A phenylalanine sits on a short helix in our target, the Paenibacillus flagellar assembly factor FliW. That greasy ring belongs to a site that also includes a strand and loops rich in glutamate, and we are going to follow a nanobody designed against it.

Here is the target: MIVQSTRFGEIDVSDEQLITFEAGIFGFETNRRYALLQLDNEDPTFHVLQSLSDADLAFVIAEPFLFEPAYEFELPKAISEQLEIKNEGDTQVFGIVSVRAKDNVTMNLKAPIILNKKRNKAAQIILESTNHPIRHSLIKGGA

And here is the starting nanobody: DVQLVESGGGLVQPGGSLRLSCAASESSALSHYMAWYRQGPGEQRELVAVINKEGISKYADSVKGRFTISRDNAKNMVYLLMSNLRPEDTAVYYCNRKGFGPWGQGTQVTVSS

A model of the two together, with the target as the first chain:
């Protein structure tokens, strides 16, 4: 299928790349269908969730463990059921990355995105723990 | 239920090396995230290393440069190569699906002269 992106132009995506957020992403709840893209073909660190209905709407995401190896949380049972997770091995975790300046890049660790890759279903959840910051810096040592 | 069986521990002198292995019982696949943890006497269980399905790995600061996690998805195996071992590395080592599911019995590593 063809997806329009302000960043990437026209993109031909496969069905395996199509992700459904039944409740959307916080602040963008009416945008429920996204294409999961790699930001840079040479660097697998960052991905993009590109809205299928809004070419201007995209989120840069990455796996939190790349920056905080000990990052863990208990997945709520209701979310596991909503996402039809039957094997925890099929679950990926992402955090939304925000770039405010070249030396101000953060990840939202309080509201991770949970993806069931076998069903191509995802949800953004809010963790009850106070130990996970909304703006976790990804930059070690500025300049 | 998935059962993970750790092996390869033992007694080793400081500066020595060990290779730990983790096997899934039955035909259950490894998780997207697999990790090694350790628990020393009187201590909390702590993350040692984590690896995703694509083979990207990260380490606790205390073991960086000395330990290597790897996985073989076709064989459903995870490994921890430990080099330049120190007495502080003495612990029971556990393989786990990054905090999900039951814990195995672990494998004891003792670093002593």
């Amino acid at each position: 299928m063809i997806v329009q992106s302000t960043r990437f132009g026209e993109i031909d995506v496969s069905d395996e790349q199509l992700i459904t957020f039944e409740a959307g992403i916080f602040g963008f709840e009416t945008n429920r269908r996204y294409a999961l893209l790699q930001l840079d073909n040479e660097d697998p660190t960052f991905h993009v969730l590109q809205s299928l209905s809004d070419a201007d709407l995209a989120f840069v995401i990455a796996e939190p463990f790349l920056f905080e190896p000990a990052y863990e949380f208990e997945l709520p049972k209701a979310i596991s059921e909503q996402l039809e997770i039957k094997n925890e091995g099929d679950t990926q975790v992402f955090g939304i990355v925000s770039v405010r300046a070249k030396d101000n890049v953060t990840m939202n660790l309080k509201a991770p995105i949970i993806l069931n890759k076998k069903r191509n279903k995802a949800a953004q959840i809010i963790l009850e723990s106070t130990n996970h910051p909304i703006r976790h810096s990804l930059i070690k040592g500025g300049a | 239920d998935v059962q993970l069986v750790e092996s390869g521990g033992g007694l080793v002198q400081p500066g020595g090396s060990l290779r730990l292995s983790c096997a899934a019982s039955e035909s259950s696949a490894l998780s997207h995230y697999m990790a090694w943890y350790r628990q020393g006497p009187g201590e909390q269980r702590e993350l040692v290393a984590v690896i995703n399905k694509e083979g990207i790995s990260k380490y606790a600061d205390s073991v960086k440069g000395r330990f290597t996690i790897s996985r073989d998805n076709a064989k459903n195996m995870v490994y921890l190569l430990m080099s330049n071992l120190r007495p502080e590395d003495t612990a029971v080592y556990y393989c786990n699906r990054k905090g999900f599911g039951p814990w195995g019995q672990g494998t004891q590593v003792t670093v002593s002269s």

Numbering runs sequentially along each chain, with no antibody scheme. Every structure, and every gain or loss in binding, is a computational estimate rather than a measurement.

At the start, the nanobody's CDR2 gathers around that ring, the target's Phe65. CDR1 meets the target's Glu63 and the strand at Gln92 and Val93, while CDR3 and the framework face the loop from Pro69 to Glu72. Each mutant is built on the current lead and compared with it. The residues we change are always the nanobody's, and the partners they touch are the target's.

## Y33G/R97D

We begin with Y33G/R97D. Tyr33, in CDR1, hydrogen-bonds to Glu63 and the Val93 backbone and rests against Phe65 and Gln92. Arg97, in CDR3, only grazes Asn87 and Glu88.

This mutant will presumably bind far more weakly than the starting design. No reliable pose emerges. Glycine removes a well-connected side chain, and aspartate brings negative charge near Glu88, so either could be responsible.

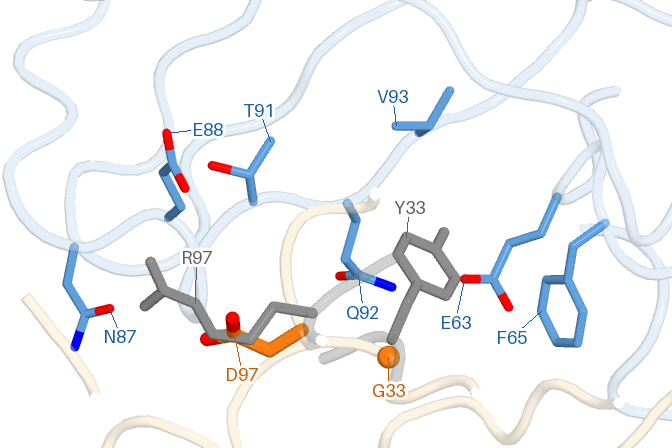
Y33G/R97D is laid onto the earlier pose near Glu63, Phe65, Glu88 and Val93, with old side chains gray, new ones orange and target residues blue. Dashes in these pictures mark polar contacts in a single prediction; the description keeps to bonds found in a majority of the models.

## Y33K/Y59L

Y33K/Y59L replaces the same tyrosine, between Glu63, Phe65 and the strand, along with CDR2's Tyr59, which just brushes Pro69.

Here's the takeaway: predicted binding deteriorates sharply, and the model cannot place the nanobody with confidence. Lysine might seem a natural partner for Glu63, but a flexible charged chain probably cannot replace a ring against Phe65 and Val93. Leu59 may contribute too.

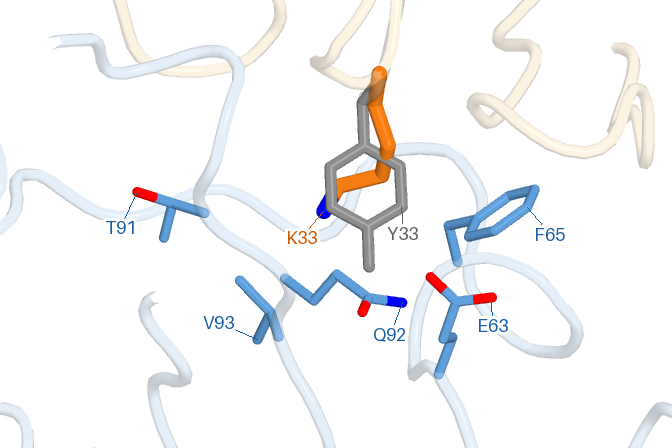
Y33K is overlaid on the earlier pose beside Glu63, Phe65, Gln92 and Val93.

## H32Y

Now consider H32Y alone. His32, in CDR1, hydrogen-bonds to Glu63 and Gln92, and its backbone pairs with that of Gly89.

Given H32Y, the model would expect improved binding, and this becomes the current lead. Tyr32 keeps the Gln92 hydrogen bond, lies against Gly89, Thr91, Gln92 and Lys117, and pairs its backbone with Glu88. Nearby, the nanobody's Ser31 gains a hydrogen bond to Glu88, and its Lys53 bonds to the Gly89 backbone and forms a salt bridge with Asp90.

The longer ring seems to seat the nanobody better on this acidic loop. That apparently outweighs losing position 32's bond to Glu63 and some CDR2 contact with Leu66.

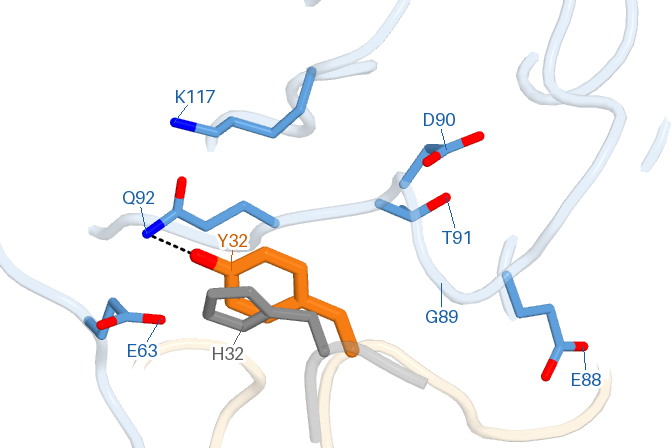
H32Y is shown among Glu63, Glu88, Gly89, Thr91, Gln92 and Lys117.

## S28A/Y32P

With Tyr32 in hand, we try S28A/Y32P. Ser28, in CDR1, has no consistent partner, whereas Tyr32 holds the Glu88 backbone and lies along Thr91 and Gln92.

We would expect much weaker binding than the current lead's. The pose is uncertain, and proline is the likelier cause: it lacks both the aromatic ring and a backbone NH, and it constrains the loop.

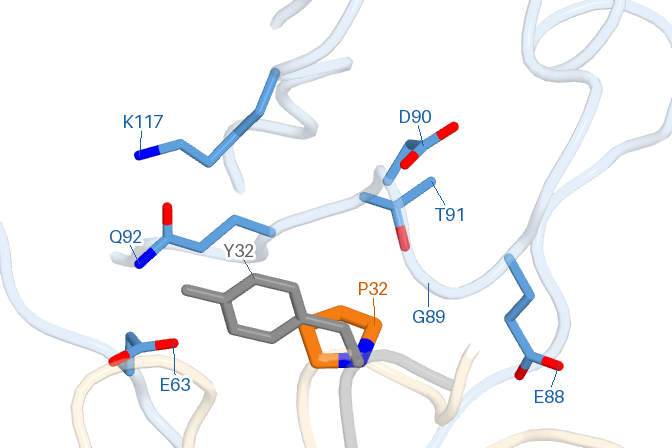
Y32P appears with Glu88, Gly89, Thr91, Gln92 and Lys117.

## S31K/K58V

In S31K/K58V, we change Ser31, which hydrogen-bonds to Glu88, and CDR2's Lys58, which stretches across Phe65, Leu66 and Pro69.

The takeaway here is a steep drop in predicted binding, with no dependable pose. Lysine may be too long for the serine's place, despite its complementary charge. Valine, though hydrophobic, may be too short to cover what Lys58 covers.

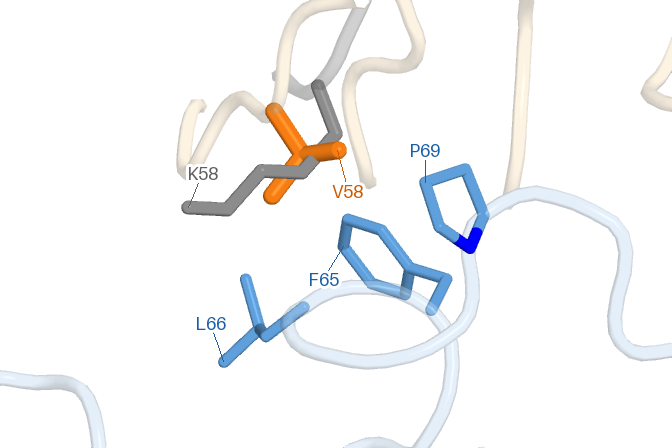
K58V is drawn beside Phe65, Leu66 and Pro69.

## N52E/I56L

N52E/I56L alters CDR2 at the helix. Asn52 hydrogen-bonds to Glu63, and both it and Ile56 touch Phe65.

For this pair, the model expects greatly diminished binding. Glu52 still touches Phe65, but sets its negative charge beside Glu63. Leu56 trades Phe65 for Leu66, and the framework's Leu47 loses Ala70. Turning a hydrogen bond into repulsion is a plausible cause, although the repacking could also matter.

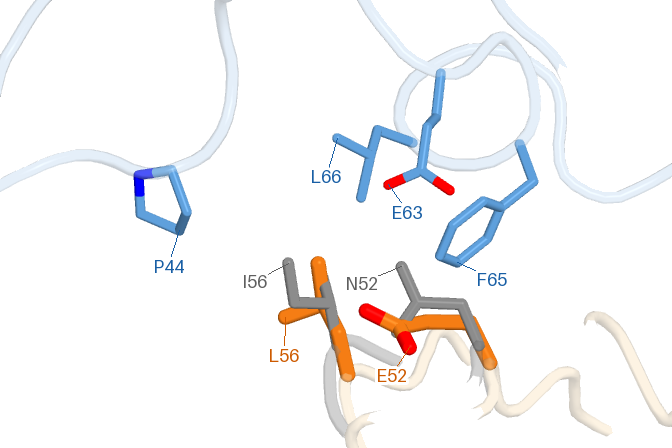
N52E/I56L is shown with Glu63, Phe65 and Leu66.

## Y33M/N52T

Y33M/N52T changes Tyr33 and Asn52, which both hydrogen-bond to Glu63 and lean on Phe65.

This mutant will presumably fall far short of the current lead. It finds no convincing pose. Methionine cannot supply the tyrosine's hydroxyl, and threonine is shorter than asparagine, so Glu63 may be left without its partners.

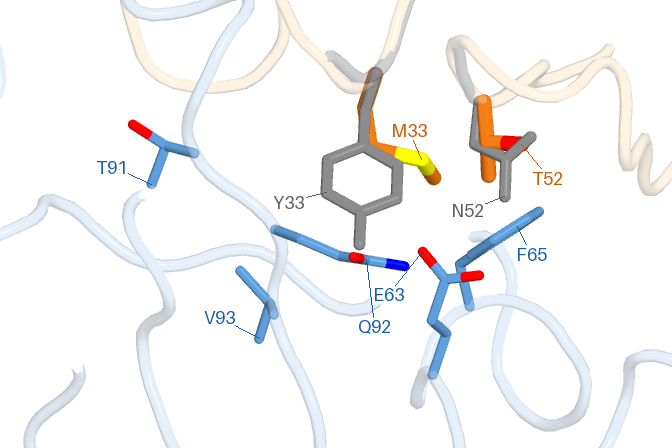
Y33M/N52T is superimposed on the earlier pose near Glu63, Phe65, Gln92 and Val93.

## V50I

V50I adds a single carbon to CDR2's Val50, which sits against Phe65 and Pro69.

The upshot is that computed binding deteriorates badly. Ile50 touches the same residues, but the pose shifts. Over in CDR1, Ser31 and Tyr32 lose their hydrogen bonds to Glu88, and Tyr32 leaves Gly89. I read this as a snug spot, where extra bulk levers another part of the nanobody out of place.

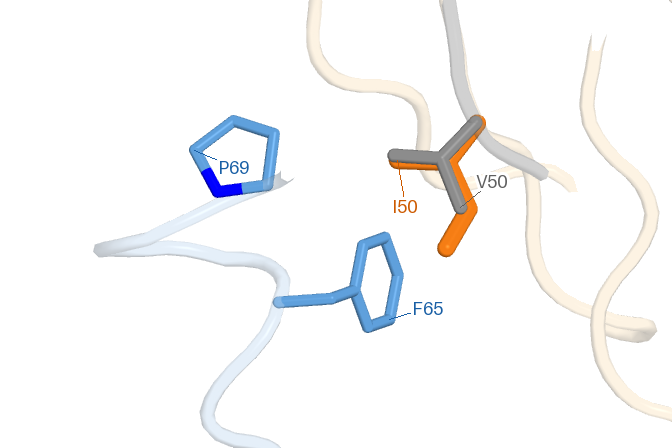
V50I is seen next to Phe65 and Pro69.

## S31R/Y32L

S31R/Y32L takes on neighbors in CDR1. Both hydrogen-bond to Glu88, and the tyrosine also bonds to Gln92.

Given these changes, the model would expect much poorer binding, and it offers no trustworthy pose. Leucine has neither a flat ring nor a polar tip, and arginine may crowd the loop. We cannot separate those effects.

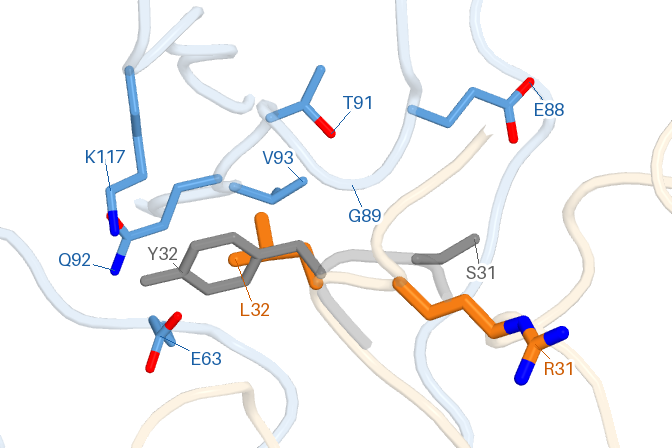
S31R/Y32L is pictured with Glu88, Gly89, Thr91, Gln92 and Lys117.

## S31F/Y32D

S31F/Y32D changes the same pair, Ser31 against Glu88 and Tyr32 against Gly89, Thr91, Gln92 and Lys117.

Binding will presumably be far weaker than the current lead's. Again the placement is unresolved. Phenylalanine offers Glu88 no side-chain hydrogen bond, and aspartate brings a short, negative group to an already acidic region, so both look ill suited.

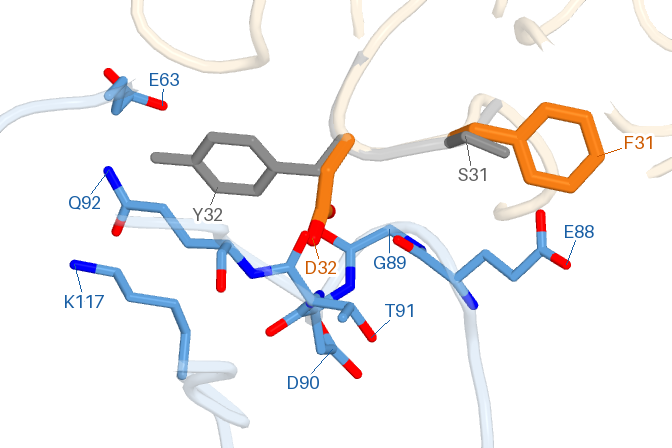
S31F/Y32D is laid over the earlier pose near Glu88, Asp90, Gln92 and Lys117.

## L30F/N52S

In L30F/N52S, we change CDR1's Leu30, which skims Asn87 and Gly89, and Asn52, the partner of Glu63 and Phe65.

Our takeaway is a large loss in predicted binding, without a settled pose. Serine can donate a hydrogen bond but may not reach Glu63, and a bulkier residue at 30 could reshape CDR1.

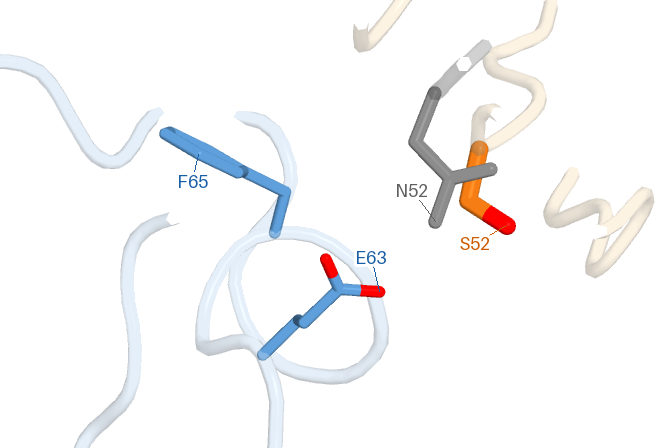
N52S is displayed beside Glu63 and Phe65.

## L30V/S57I

L30V/S57I involves only light contacts: Leu30 with Asn87 and Gly89, and CDR2's Ser57 with Phe65.

Here the model would expect strongly diminished binding. Val30 keeps the same faint contacts, and Ile57 grazes Phe65 and Leu66. The nanobody's Glu54 gains a salt bridge to Lys117, while its Ser31 loses the bond to Glu88 and its Leu47 loses Ala70. These modest differences don't readily explain so large a drop.

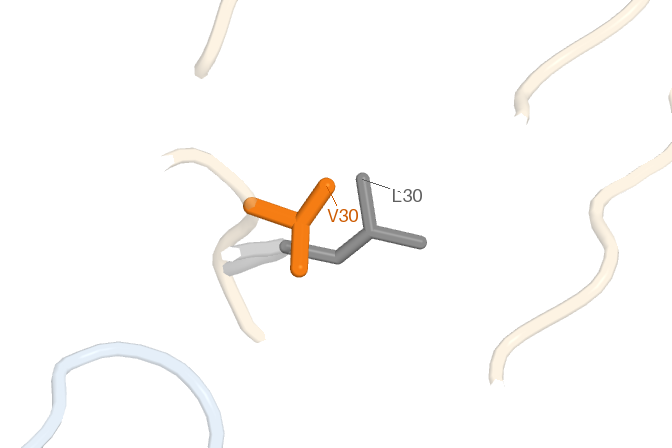
L30V is shown with no target residue close enough to draw.

## Y32R/F100H

Y32R/F100H replaces Tyr32, along Thr91, Gln92 and Lys117, and CDR3's Phe100, which in the current lead rests on Glu74.

This mutant will presumably bind much less well, and its pose is in doubt. Arginine would put positive charge near Lys117, while histidine offers a smaller, more polar ring than phenylalanine. Either might weaken the fit.

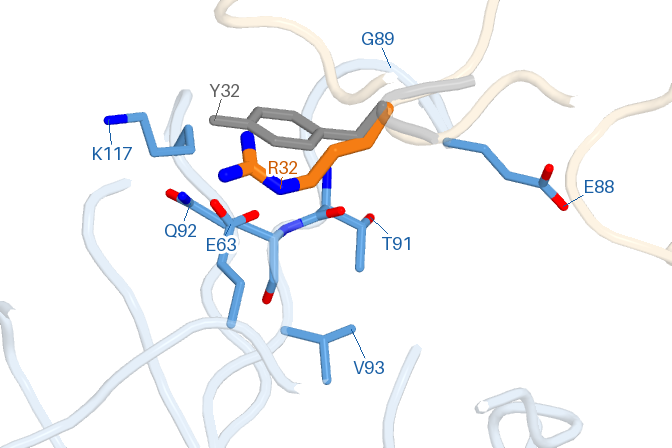
Y32R is placed on the earlier pose among Glu88, Thr91, Gln92 and Lys117.

## Y59F/F100W

Y59F/F100W swaps aromatics for aromatics. Tyr59 has no lasting contact in the current lead, and Phe100 touches Glu74.

Here's the takeaway: predicted binding improves, and we carry both changes forward with Tyr32. Trp100 hydrogen-bonds to the Phe73 backbone and nestles against Phe73, Leu75, Glu88 and Thr91. Phe59 merely brushes Pro69. The indole's broad surface and NH donor probably explain the gain, though neither change is tested alone.

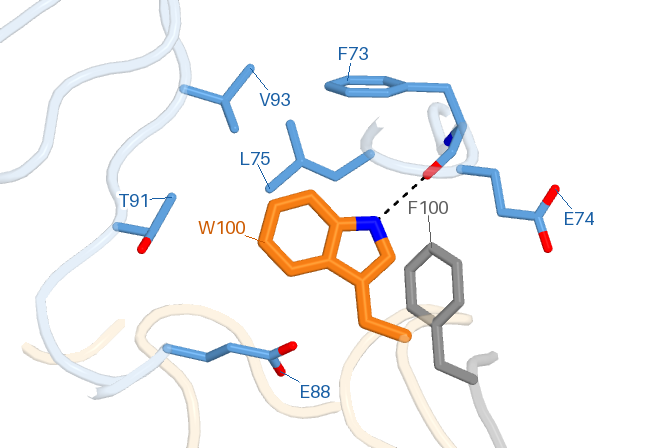
F100W is shown with Phe73, Glu74, Leu75, Glu88 and Thr91.

## K98R

K98R keeps the charge of CDR3's Lys98, which hydrogen-bonds to the backbones of Pro69 and Tyr71 and forms a salt bridge with Glu72.

Given K98R, the model would expect binding far below the current lead's. Arg98 retains the backbone bonds but loses the salt bridge. Lysine's compact tip can apparently serve all these partners at once, where arginine's broad, flat group cannot.

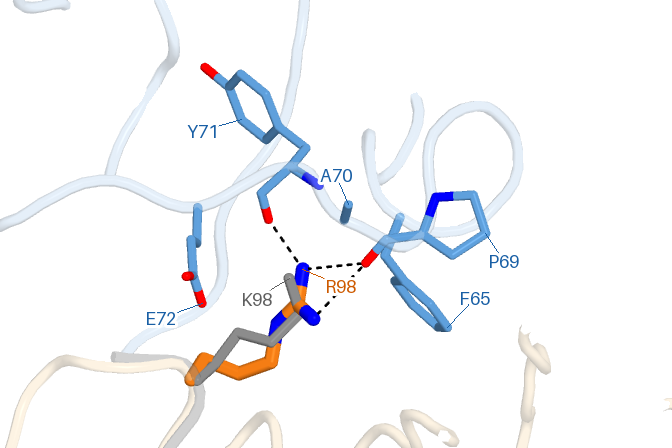
K98R is drawn near Pro69, Tyr71 and Glu72.

## Y32W/Y33F

Y32W/Y33F changes the adjacent CDR1 tyrosines. Tyr32 hydrogen-bonds to Gln92, and Tyr33 to Glu63 and the Val93 backbone.

We would expect far weaker binding than the current lead's, and no credible pose appears. Phenylalanine lacks the hydroxyl for those bonds, and tryptophan may be too wide at 32. Aromatic character alone seems insufficient at one or both positions.

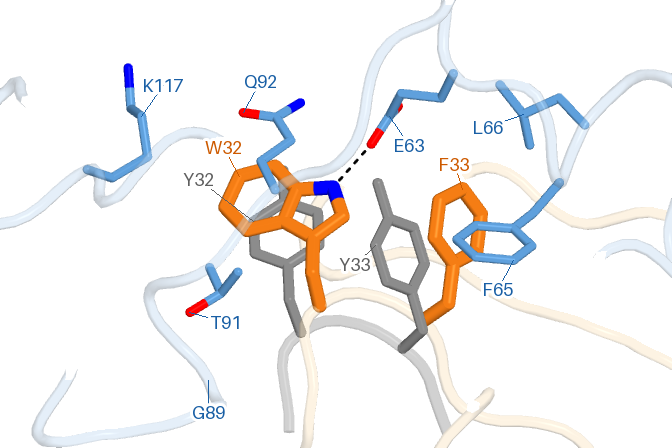
Y32W/Y33F appears among Glu63, Phe65, Thr91, Gln92 and Lys117.

## What FliW asks of a binder

The best design overall is H32Y/Y59F/F100W, with a confidently modelled interface and predicted binding far better than the start's.

Its sequence is: DVQLVESGGGLVQPGGSLRLSCAASESSALSYYMAWYRQGPGEQRELVAVINKEGISKFADSVKGRFTISRDNAKNMVYLLMSNLRPEDTAVYYCNRKGWGPWGQGTQVTVSS

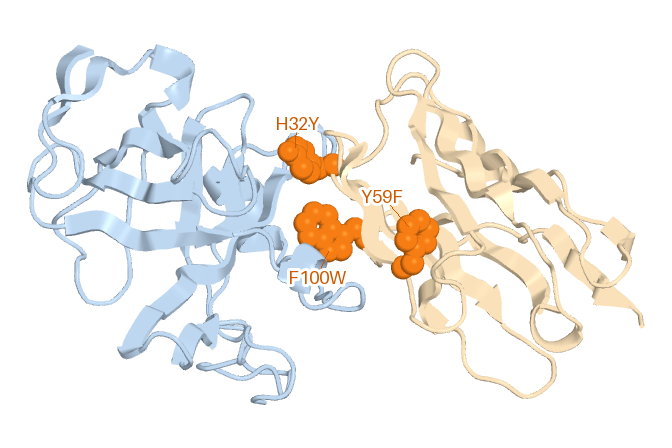
The whole final complex shows the target in pale blue, the nanobody in pale orange and the changed side chains as orange spheres.

The predictions favor rings that both pack and hydrogen-bond: the nanobody's Tyr32 at the target's Gln92, Tyr33 between Glu63, Phe65 and Val93, and Trp100 against Phe73 and Leu75. They also favor well-placed partners for the target's acids, with Ser31 and Arg97 at Glu88, Asn52 at Glu63, Lys53 at Asp90, and Tyr37 and Lys98 at Glu72. Around the target's Phe65 and Pro69, they favor a compact Val50, flanked by Leu47, Ile56 and the long chain of Lys58.

The clearest things to avoid are isoleucine at 50 and arginine at 98, since each change alone is predicted to be very costly. Paired changes also argue, less directly, against acid beside Glu63, bulk at 31 and replacing either CDR1 tyrosine. On this surface, the predictions favor side chains with the right reach and shape as well as the right charge.